# Minibinder mutations against an ABC transporter related protein

The target was an ABC transporter related protein.

Target sequence: MDGLLLERLLPALPERVGVAAGQQAALVVGTTAQARQCADVIAGLDDPPPGAVVKSSGTVRLVPAEGGLLPHLTVLGNVVHGHTVTHRVTRQAAEEQCRITSTNCGLDDVLDRYPHEITPGRRRLTGLARALRAQPSVIVLEDAAGLPTWGSLLRPDHMTELWSIAVLLITTDPARAAGFAPRFDARSET

Starting minibinder: MKTYIFEYSAEQIRIAAEKSGRSLPEVLETIALSLRYDNPFLGNFRVEALPDGKIRLIFEEKD

Computed backbone of the complex, before any changes:
């Protein structure tokens, strides 16, 4: 299995739901609390409910709605931090790869800026770039109203690391899942 | 039980708190959450201030 597999995660979903490597899928849920709970379970921060299974072909990274950035580090510093968690290399070698990933995410003009000095969309992209440098098998994207949509921020043709990653957007607003496929709608259940 | 230690310049964290309009505990909690998102095996944490101007976030491995 190459990607993400969910079994019996929510009553409104099919018994088995899969997101393959290279897909950018979406899960629509009814409330922000449910969205957070699903994200935490899929990312391994909480246990699955009884009878449910979450499997991935490798590690899972959660990108919080506002990026989850380390506020004392620059954009580049945040991306390097993600790289050094996984790769045991020198900081200089890490920075070269991180500049490439950051450029592919459209961050090359803000690398030396801190999170409070950039837009929320740029903070989201920085969180994504940091996650990409950890080379996960699965990325979970958290959403929030009032932010640029992930559909408008993702550039899969430039973000080549995504070609081997299963991406799952979790949102409460089906309109914000535009551009994602497959889309799973788990609303109408408690 | 394993512990994991992350060490930061206290001055940089204080500057980040000031510039973002957040308290020092809020910034430290944000850092801890970010680390847990990157390392889901990390559990509870505590903070240790060092005489040399460093702050440590010390995590226990999740059960």
């Amino acid at each position: 299995m190459d990607g993400l597999l969910l079994e019996r995660l929510l009553p409104a979903l099919p018994e088995r739901v899969g997101v393959a490597a290279g897909q950018q899928a979406a899960l629509v849920v009814g409330t922000t609390a449910q969205a957070r709970q699903c994200a935490d379970v899929i990312a391994g921060l909480d246990d699955p409910p009884p009878g449910a299974v979450v499997k991935s072909s490798g590690t899972v990274r959660l990108v919080p709605a506002e990026g989850g950035l380390l506020p004392h580090l620059t954009v580049l510093g945040n991306v390097v931090h993600g790289h050094t968690v996984t790769h045991r290399v020198t900081r200089q070698a890490a920075e070269e790869q991180c500049r490439i990933t950051s450029t592919n995410c459209g961050l090359d003009d803000v690398l030396d800026r801190y999170p409070h000095e950039i837009t929320p969309g740029r903070r989201r992209l920085t969180g994504l770039a940091r996650a990409l440098r950890a080379q996960p098998s699965v990325i979970v994207l958290e959403d929030a109203a009032g932010l640029p949509t992930w559909g408008s921020l993702l550039r899969p043709d430039h973000m080549t690391e995504l070609w081997s990653i299963a991406v799952l957007l979790i949102t409460t607003d089906p309109a914000r899942a535009a551009g994602f496929a497959p889309r799973f709608d788990a609303r109408s259940e408690t | 039980m394993k512990t994991y230690i992350f060490e930061y310049s206290a001055e940089q964290i204080r500057i980040a708190a000031e510039k973002s309009g957040r308290s020092l505990p809020e910034v430290l909690e944000t850092i801890a959450l970010s680390l847990r998102y990157d390392n889901p095996f990390l559990g509870n944490f505590r903070v240790e201030a060092l005489p040399d101007g460093k702050i440590r976030l010390i995590f226990e491995e999740k059960d």

All structures and effects on binding described here came from computation, not from experiment.

## The two binder helices

Step 1 introduced Leu35Phe + Arg36Ser + Tyr37Phe into the binder's second helix. Leu35 and Arg36 had grazed target His81 and Leu45, respectively, while Tyr37 had hydrogen-bonded to the target's own Arg36 and rested on its Leu45, Leu62 and Pro64. Predicted binding was reduced, and the starting design remained the parent sequence. No reliable pose emerged, and the mutations' individual effects could not be separated.

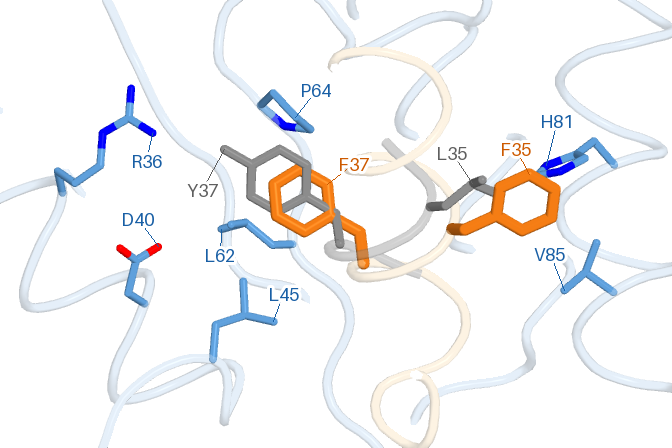
Tyr37Phe and Leu35Phe near target Arg36, Leu45, Leu62, Pro64 and His81, with old side chains gray, new ones orange and target residues blue. Dashes in these pictures mark polar contacts in a single prediction; only those that persist from model to model count as bonds in the text.

Step 2 combined Ser20Arg + Ile31Glu + Lys62Tyr. Ser20, in the first helix, had touched target His116; Ile31, in the second, had covered target Leu70, Pro71 and His72; and Lys62, in the tail, had hydrogen-bonded to the target's Leu45 backbone. The variant was a much poorer predicted binder and was discarded. Its placement was uncertain, though burying a charge at position 31 may have contributed.

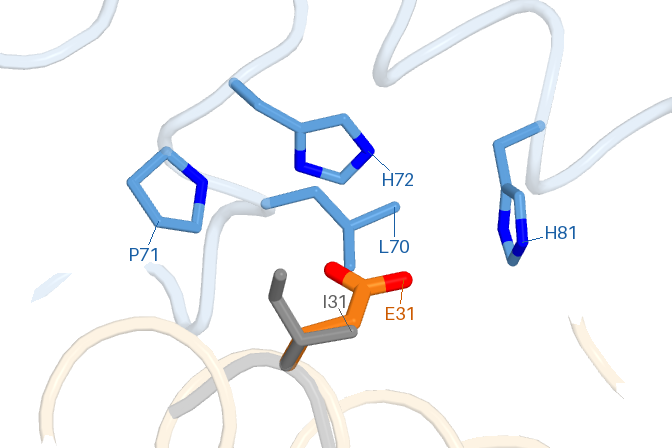
Ile31Glu, laid onto the parent's pose, beside target Leu70, Pro71 and His72.

In step 3, the mutations were Ile13Val + Ala16Lys + Arg36His. On the first helix, Ile13 had met target His72, and Ala16 both Pro71 and His72; binder Arg36 had brushed target Leu45. The set was expected to reduce affinity greatly and was dropped. No convincing complex formed, possibly because a long, charged lysine fitted poorly where alanine had sat.

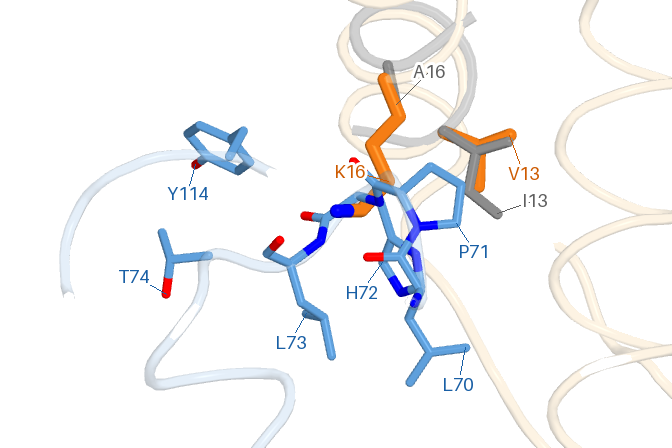
Ala16Lys and Ile13Val, superimposed on the parent's pose, near target Pro71 and His72.

## Helix 2 and the surface from target Leu45 to Arg130

Step 4 tested Asp38Glu alone. Asp38 had formed a salt bridge with target Arg130 and, through its backbone, a hydrogen bond with target Arg61. The modelled interaction got weaker, so Asp38 stayed. The variant could not be placed reliably. Since the charge was preserved, the extra length was the likely problem.

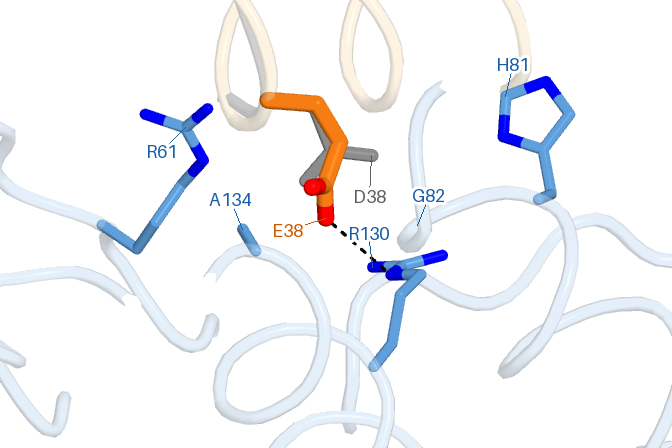
Asp38Glu near target Arg61, His81 and Arg130.

Step 5 made Ile31Thr + Leu35Glu + Tyr37Arg, replacing the binder residues that lay on target Leu70 to His72, beside His81, and across Arg36, Leu45, Leu62 and Pro64, respectively. Predicted binding was essentially unchanged, and the parent sequence was retained. Thr31 kept only target Leu70, and Arg37 only Pro64, but Glu35 leaned on Leu70 and hydrogen-bonded to His81. Those gains may have offset the lost packing.

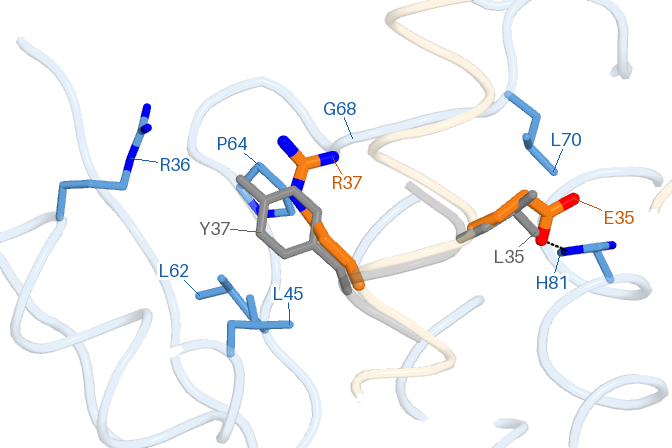
Tyr37Arg and Leu35Glu with target Leu45, Leu62, Pro64, Leu70 and His81.

In step 6, Asp38Ala removed the carboxylate that had paired with target Arg130. The mutation was expected to enhance affinity and entered the parent sequence. Ala38 kept the backbone bond to target Arg61 and nestled against Arg130. Nearby, binder Leu35 reached target Leu70, binder Arg36 hydrogen-bonded to the Leu45 backbone, and binder Asn39 to His81. A smaller side chain apparently let the helix seat better, which outweighed the salt bridge.

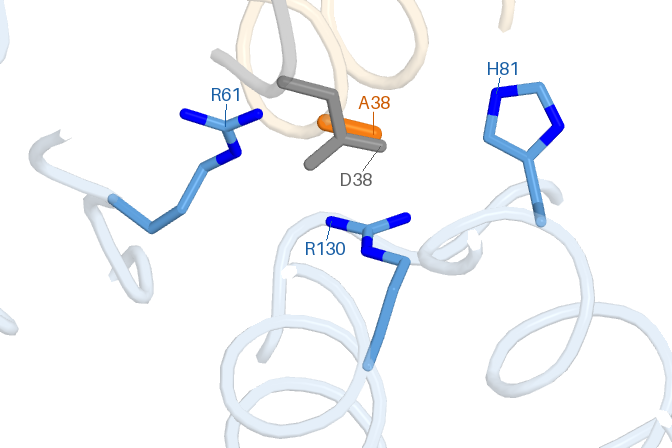
Asp38Ala with target Arg61, His81 and Arg130.

Step 7 applied Leu35Lys to the leucine that now rested on target Leu70. Predicted binding was sharply reduced, and the mutation was rejected. No dependable pose was found. Because glutamate had been tolerated here in step 5, polarity alone seemed an unlikely cause; a positive charge may have been unwelcome near target His81 and Arg130.

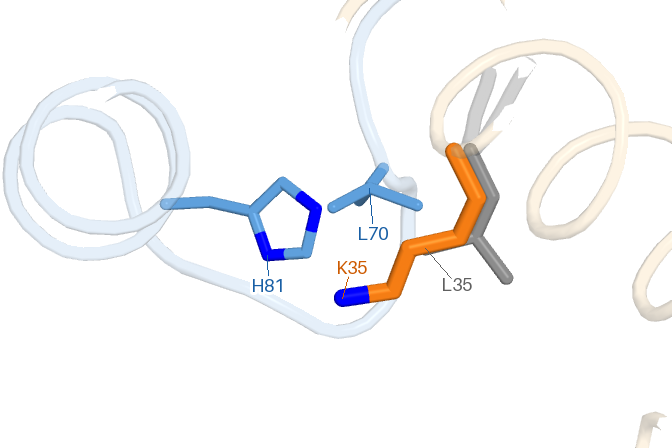
Leu35Lys, laid onto the parent's pose, near target Leu70 and His81.

Step 8 paired Leu35Gln + Arg36Tyr. Leu35 had contacted target Leu70, and binder Arg36 had lain against target Leu45 while hydrogen-bonding to its backbone. The pair was expected to hurt considerably and was not kept. With the binding mode unresolved, the loss of either residue's contacts could have been responsible.

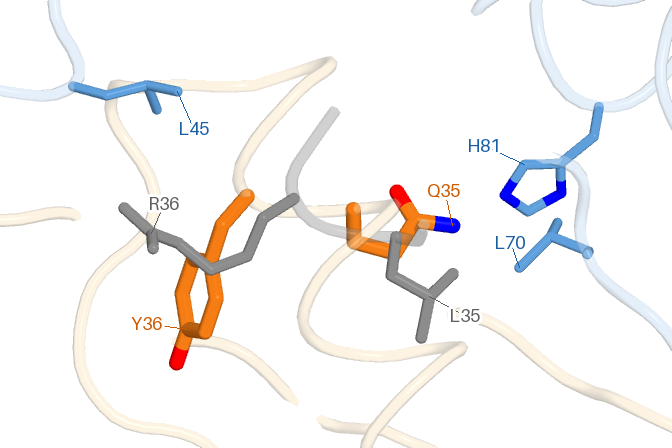
Leu35Gln and Arg36Tyr near target Leu45, Leu70 and His81.

Step 9 was the single mutation Tyr37Met. The tyrosine had spread across target Leu45, Leu62, Pro64 and Gly68. The modelled interaction became far weaker, and tyrosine was retained. The variant lacked a well-defined pose, suggesting that a flexible hydrophobic chain could not simply stand in for the broad ring.

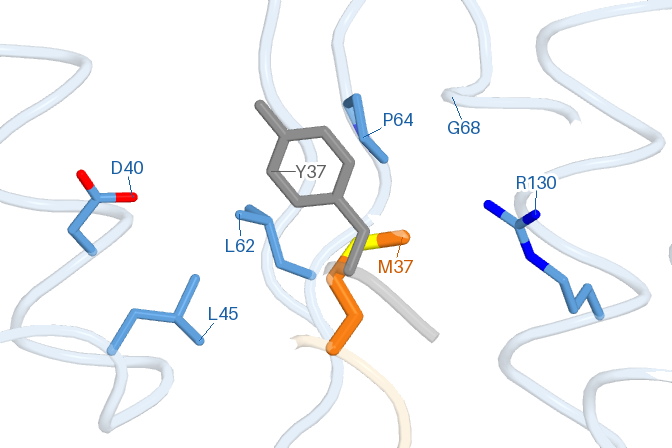
Tyr37Met beside target Leu45, Leu62, Pro64 and Gly68.

Step 10 introduced Leu35Ile + Tyr37Leu at the binder's contacts with target Leu70 and with that same Leu45 to Gly68 patch. This was a far poorer predicted binder, and the parent sequence stood. Again no trustworthy complex was obtained. Both positions remained hydrophobic, so shape probably mattered, although neither mutation was isolated.

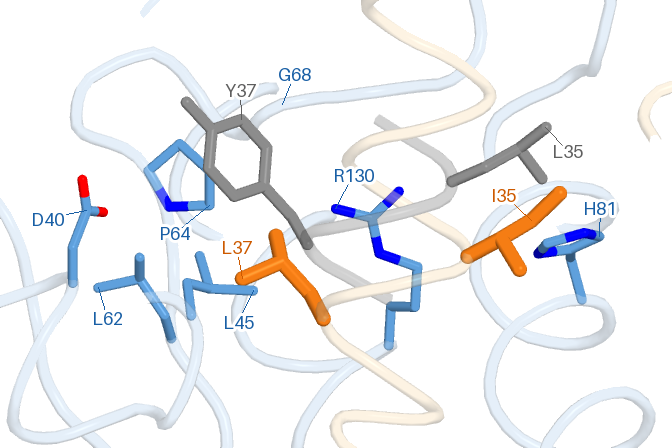
Tyr37Leu and Leu35Ile near target Leu45, Leu62, Pro64 and His81.

In step 11, Ala38His replaced the methyl group tucked against target Arg130, at the residue whose backbone bonded to target Arg61. A large loss of affinity was predicted, and Ala38 stayed. The variant had no clear placement. Together with the aspartate and glutamate results, this suggested that the site had little room.

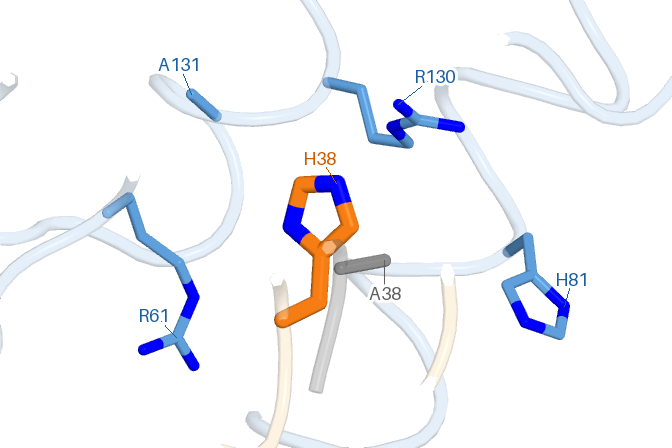
Ala38His near target Arg61, His81 and Arg130.

Step 12 tested Ser34Gly, one helical turn earlier. Ser34 had hydrogen-bonded to the backbone of target Gly68 and pressed on Leu69 and Leu70. Predicted binding was greatly improved, and this variant became the parent sequence. Gly34 only skimmed target Gly68, Leu70 and Arg130, while binder Lys62 gained contact with target Gly44. The contacts did not explain so large a gain; the serine hydroxyl may have been awkward to bury in a tight space.

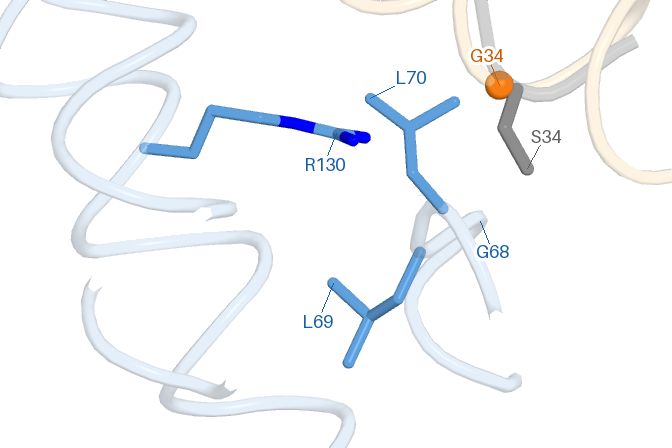
Ser34Gly with target Gly68, Leu69, Leu70 and Arg130.

Step 13 combined Ala16Leu + Ile31Val + Tyr37Phe. Ala16 had touched target His72, and Ile31 both Pro71 and His72; Tyr37 had covered its usual patch and hydrogen-bonded to target Arg36. The combination was expected to reduce affinity and was set aside. Leu16 added target Pro71, and Val31 and Phe37 kept their packing partners, but the bond to Arg36 disappeared, as did binder Lys19's contact with target His116. Either loss might have contributed.

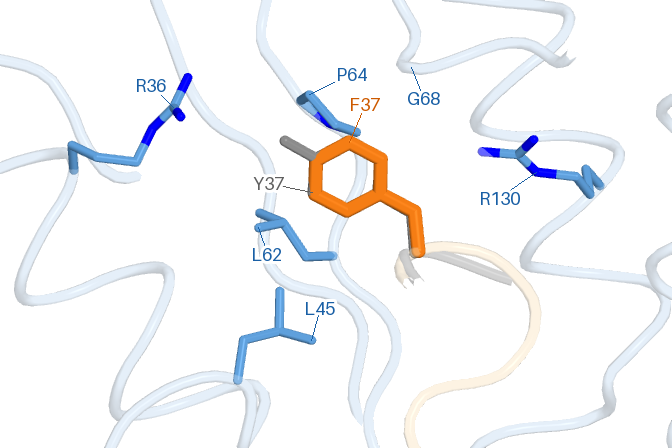
Tyr37Phe with target Arg36, Leu45, Leu62, Pro64 and Gly68.

## Helix 1, helix 2 and the adjoining loop

Step 14 made Ser20Glu + Asn39His. Ser20 had only brushed target His116, while Asn39, in the loop after helix 2, had hydrogen-bonded to target His81 and touched Val85. The modelled interaction got stronger, and both mutations were carried forward. Glu20 lightly touched target Pro71 and His116, and His39 bonded to both the side chain and backbone of His81. On the binder's first strand, Phe6 met target His81, and Tyr8 hydrogen-bonded to it and reached Leu73. Binder Lys62 lost its contact with target Gly44 and a salt bridge to Asp47. Fuller engagement of His81 was a plausible cause, though the mutations were not tested separately.

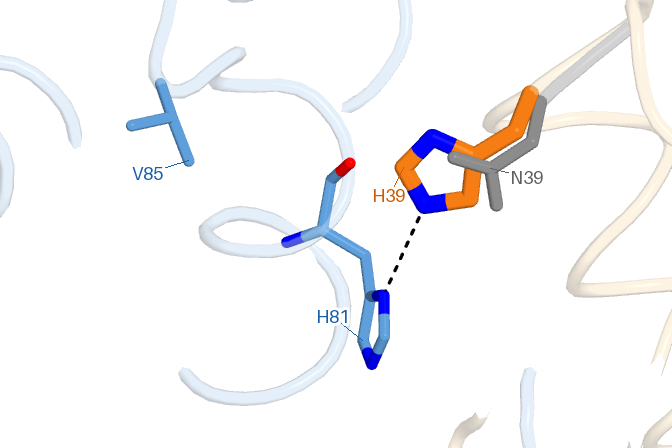
Asn39His with target His81 and Val85.

Step 15 brought together Gln12Arg + Val27Asn + Gly34Ala. Gln12, in helix 1, had hydrogen-bonded to target Tyr114; in helix 2, Val27 had grazed target Pro71, and Gly34 had skimmed Gly68, Leu70 and Arg130. The result was a better predicted binder and became the parent sequence. Arg12 kept the hydrogen bond and also lay against Tyr114, Asn27 stayed peripheral, and Ala34 settled on Leu69 and Leu70. The added packing, or alanine's greater helix propensity, may have helped, but no mutation could be credited alone.

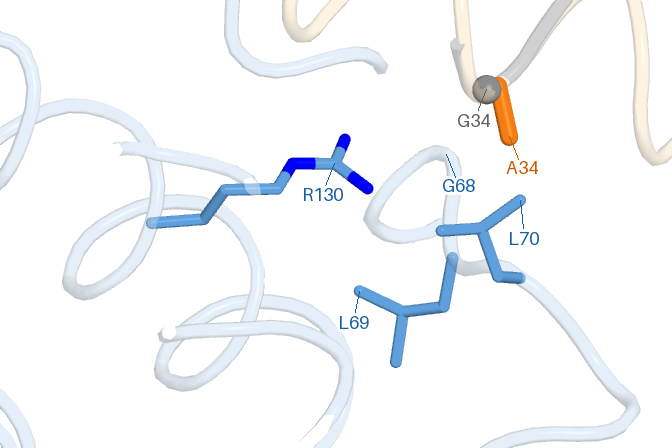
Gly34Ala with target Gly68, Leu69, Leu70 and Arg130.

In step 16, Arg12Tyr + Ile13Leu altered the helix 1 residues that had engaged target Tyr114 and His72, respectively. Predicted binding fell markedly, and neither mutation was kept. Tyr12 left Tyr114 to lie on His72 and bond to its backbone, while Leu13 stayed on His72. Binder Glu20 gained packing and a hydrogen bond with target His116, but binder Tyr8 lost Leu73 and His81, and Ala16 lost Pro71. The new contacts apparently did not compensate for that rearrangement.

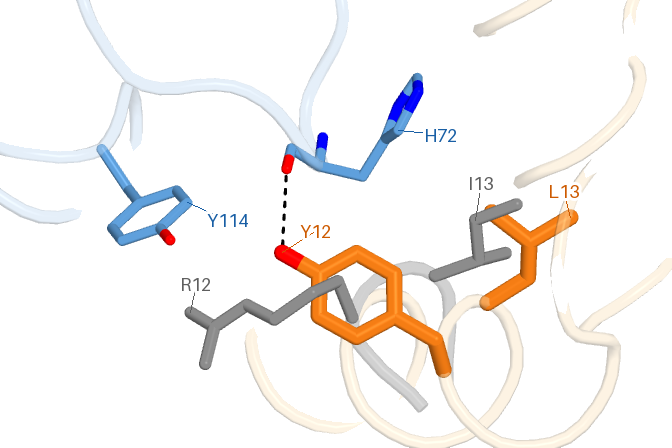
Arg12Tyr and Ile13Leu with target His72 and Tyr114.

Step 17 applied Pro40Ala to the loop proline that had rested on target Arg61. The mutation was expected to hurt substantially and was rejected. Ala40 made only glancing contacts with target Ala43, Gly44, Leu45 and Arg61. Binder His39 gained target Val85, but Tyr37 lost Gly68. Proline probably supplied both packing and a rigid loop conformation.

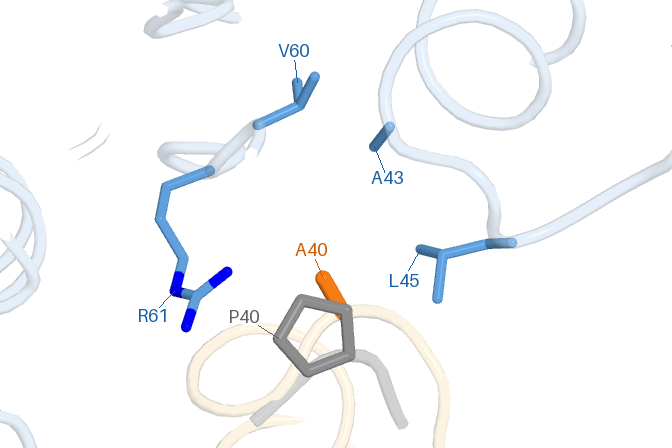
Pro40Ala near target Ala43, Leu45, Val60 and Arg61.

Step 18 tested Ala34Ile, where alanine had sat on target Leu69 and Leu70. The modelled interaction weakened, and alanine was retained. Ile34 also reached target Gly68, and binder Glu20 leaned on Pro71, but binder Thr30 lost Pro71 and Tyr37 lost Gly68. The branched side chain seemed to wedge its neighbours away from the target.

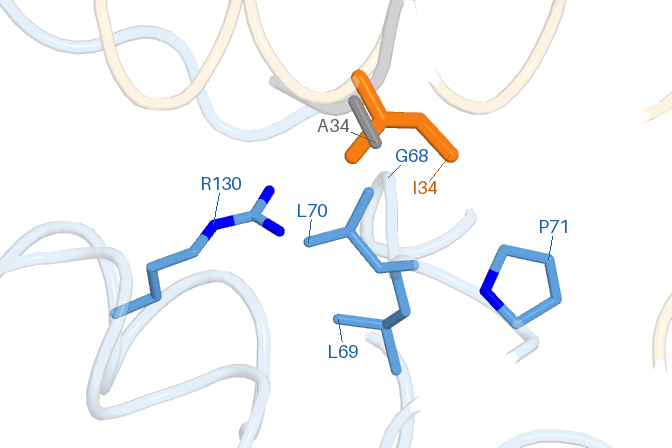
Ala34Ile with target Gly68, Leu69, Leu70 and Pro71.

## What the predictions favor at this interface

The best design was the parent sequence from step 15, carrying Gln12Arg + Ser20Glu + Val27Asn + Ser34Ala + Asp38Ala + Asn39His. It was a far better predicted binder than the starting design, with a confidently modelled interface.

Best design: MKTYIFEYSAERIRIAAEKEGRSLPENLETIALALRYAHPFLGNFRVEALPDGKIRLIFEEKD

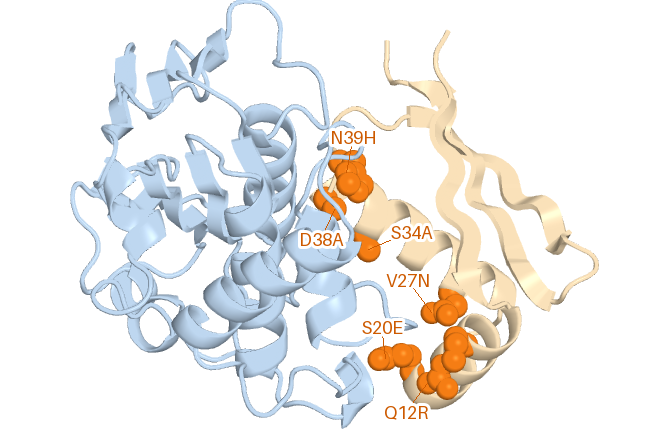
The whole final complex, with the target pale blue, the binder pale orange and side chains that differ from the start as orange spheres.

The predictions favored very small side chains where helix 2 met the target: glycine or alanine at binder position 34, facing target Leu69 and Leu70, and alanine at 38, facing Arg130. Both beat polar residues that made a hydrogen bond or salt bridge. Around them, the models favored tyrosine at 37 over target Leu45, Leu62 and Pro64, leucine at 35 on Leu70, and proline at 40 on Arg61. One combination containing Glu35 and Arg37 was nevertheless tolerated.

Evidence elsewhere came from grouped mutations and modelled contacts. It supported nonpolar Ile13, Ala16 and Ile31 against target Pro71 and His72, hydrogen-bonding His39 and Tyr8 at target His81, Arg12 against Tyr114, and Glu20 beside His116.

The predictions argued against bulk at positions 34 and 38, lysine at 35, aliphatic replacements for Tyr37 and loss of Pro40. Overall, they favored a close-fitting helix over extra contacts that displaced neighbouring residues.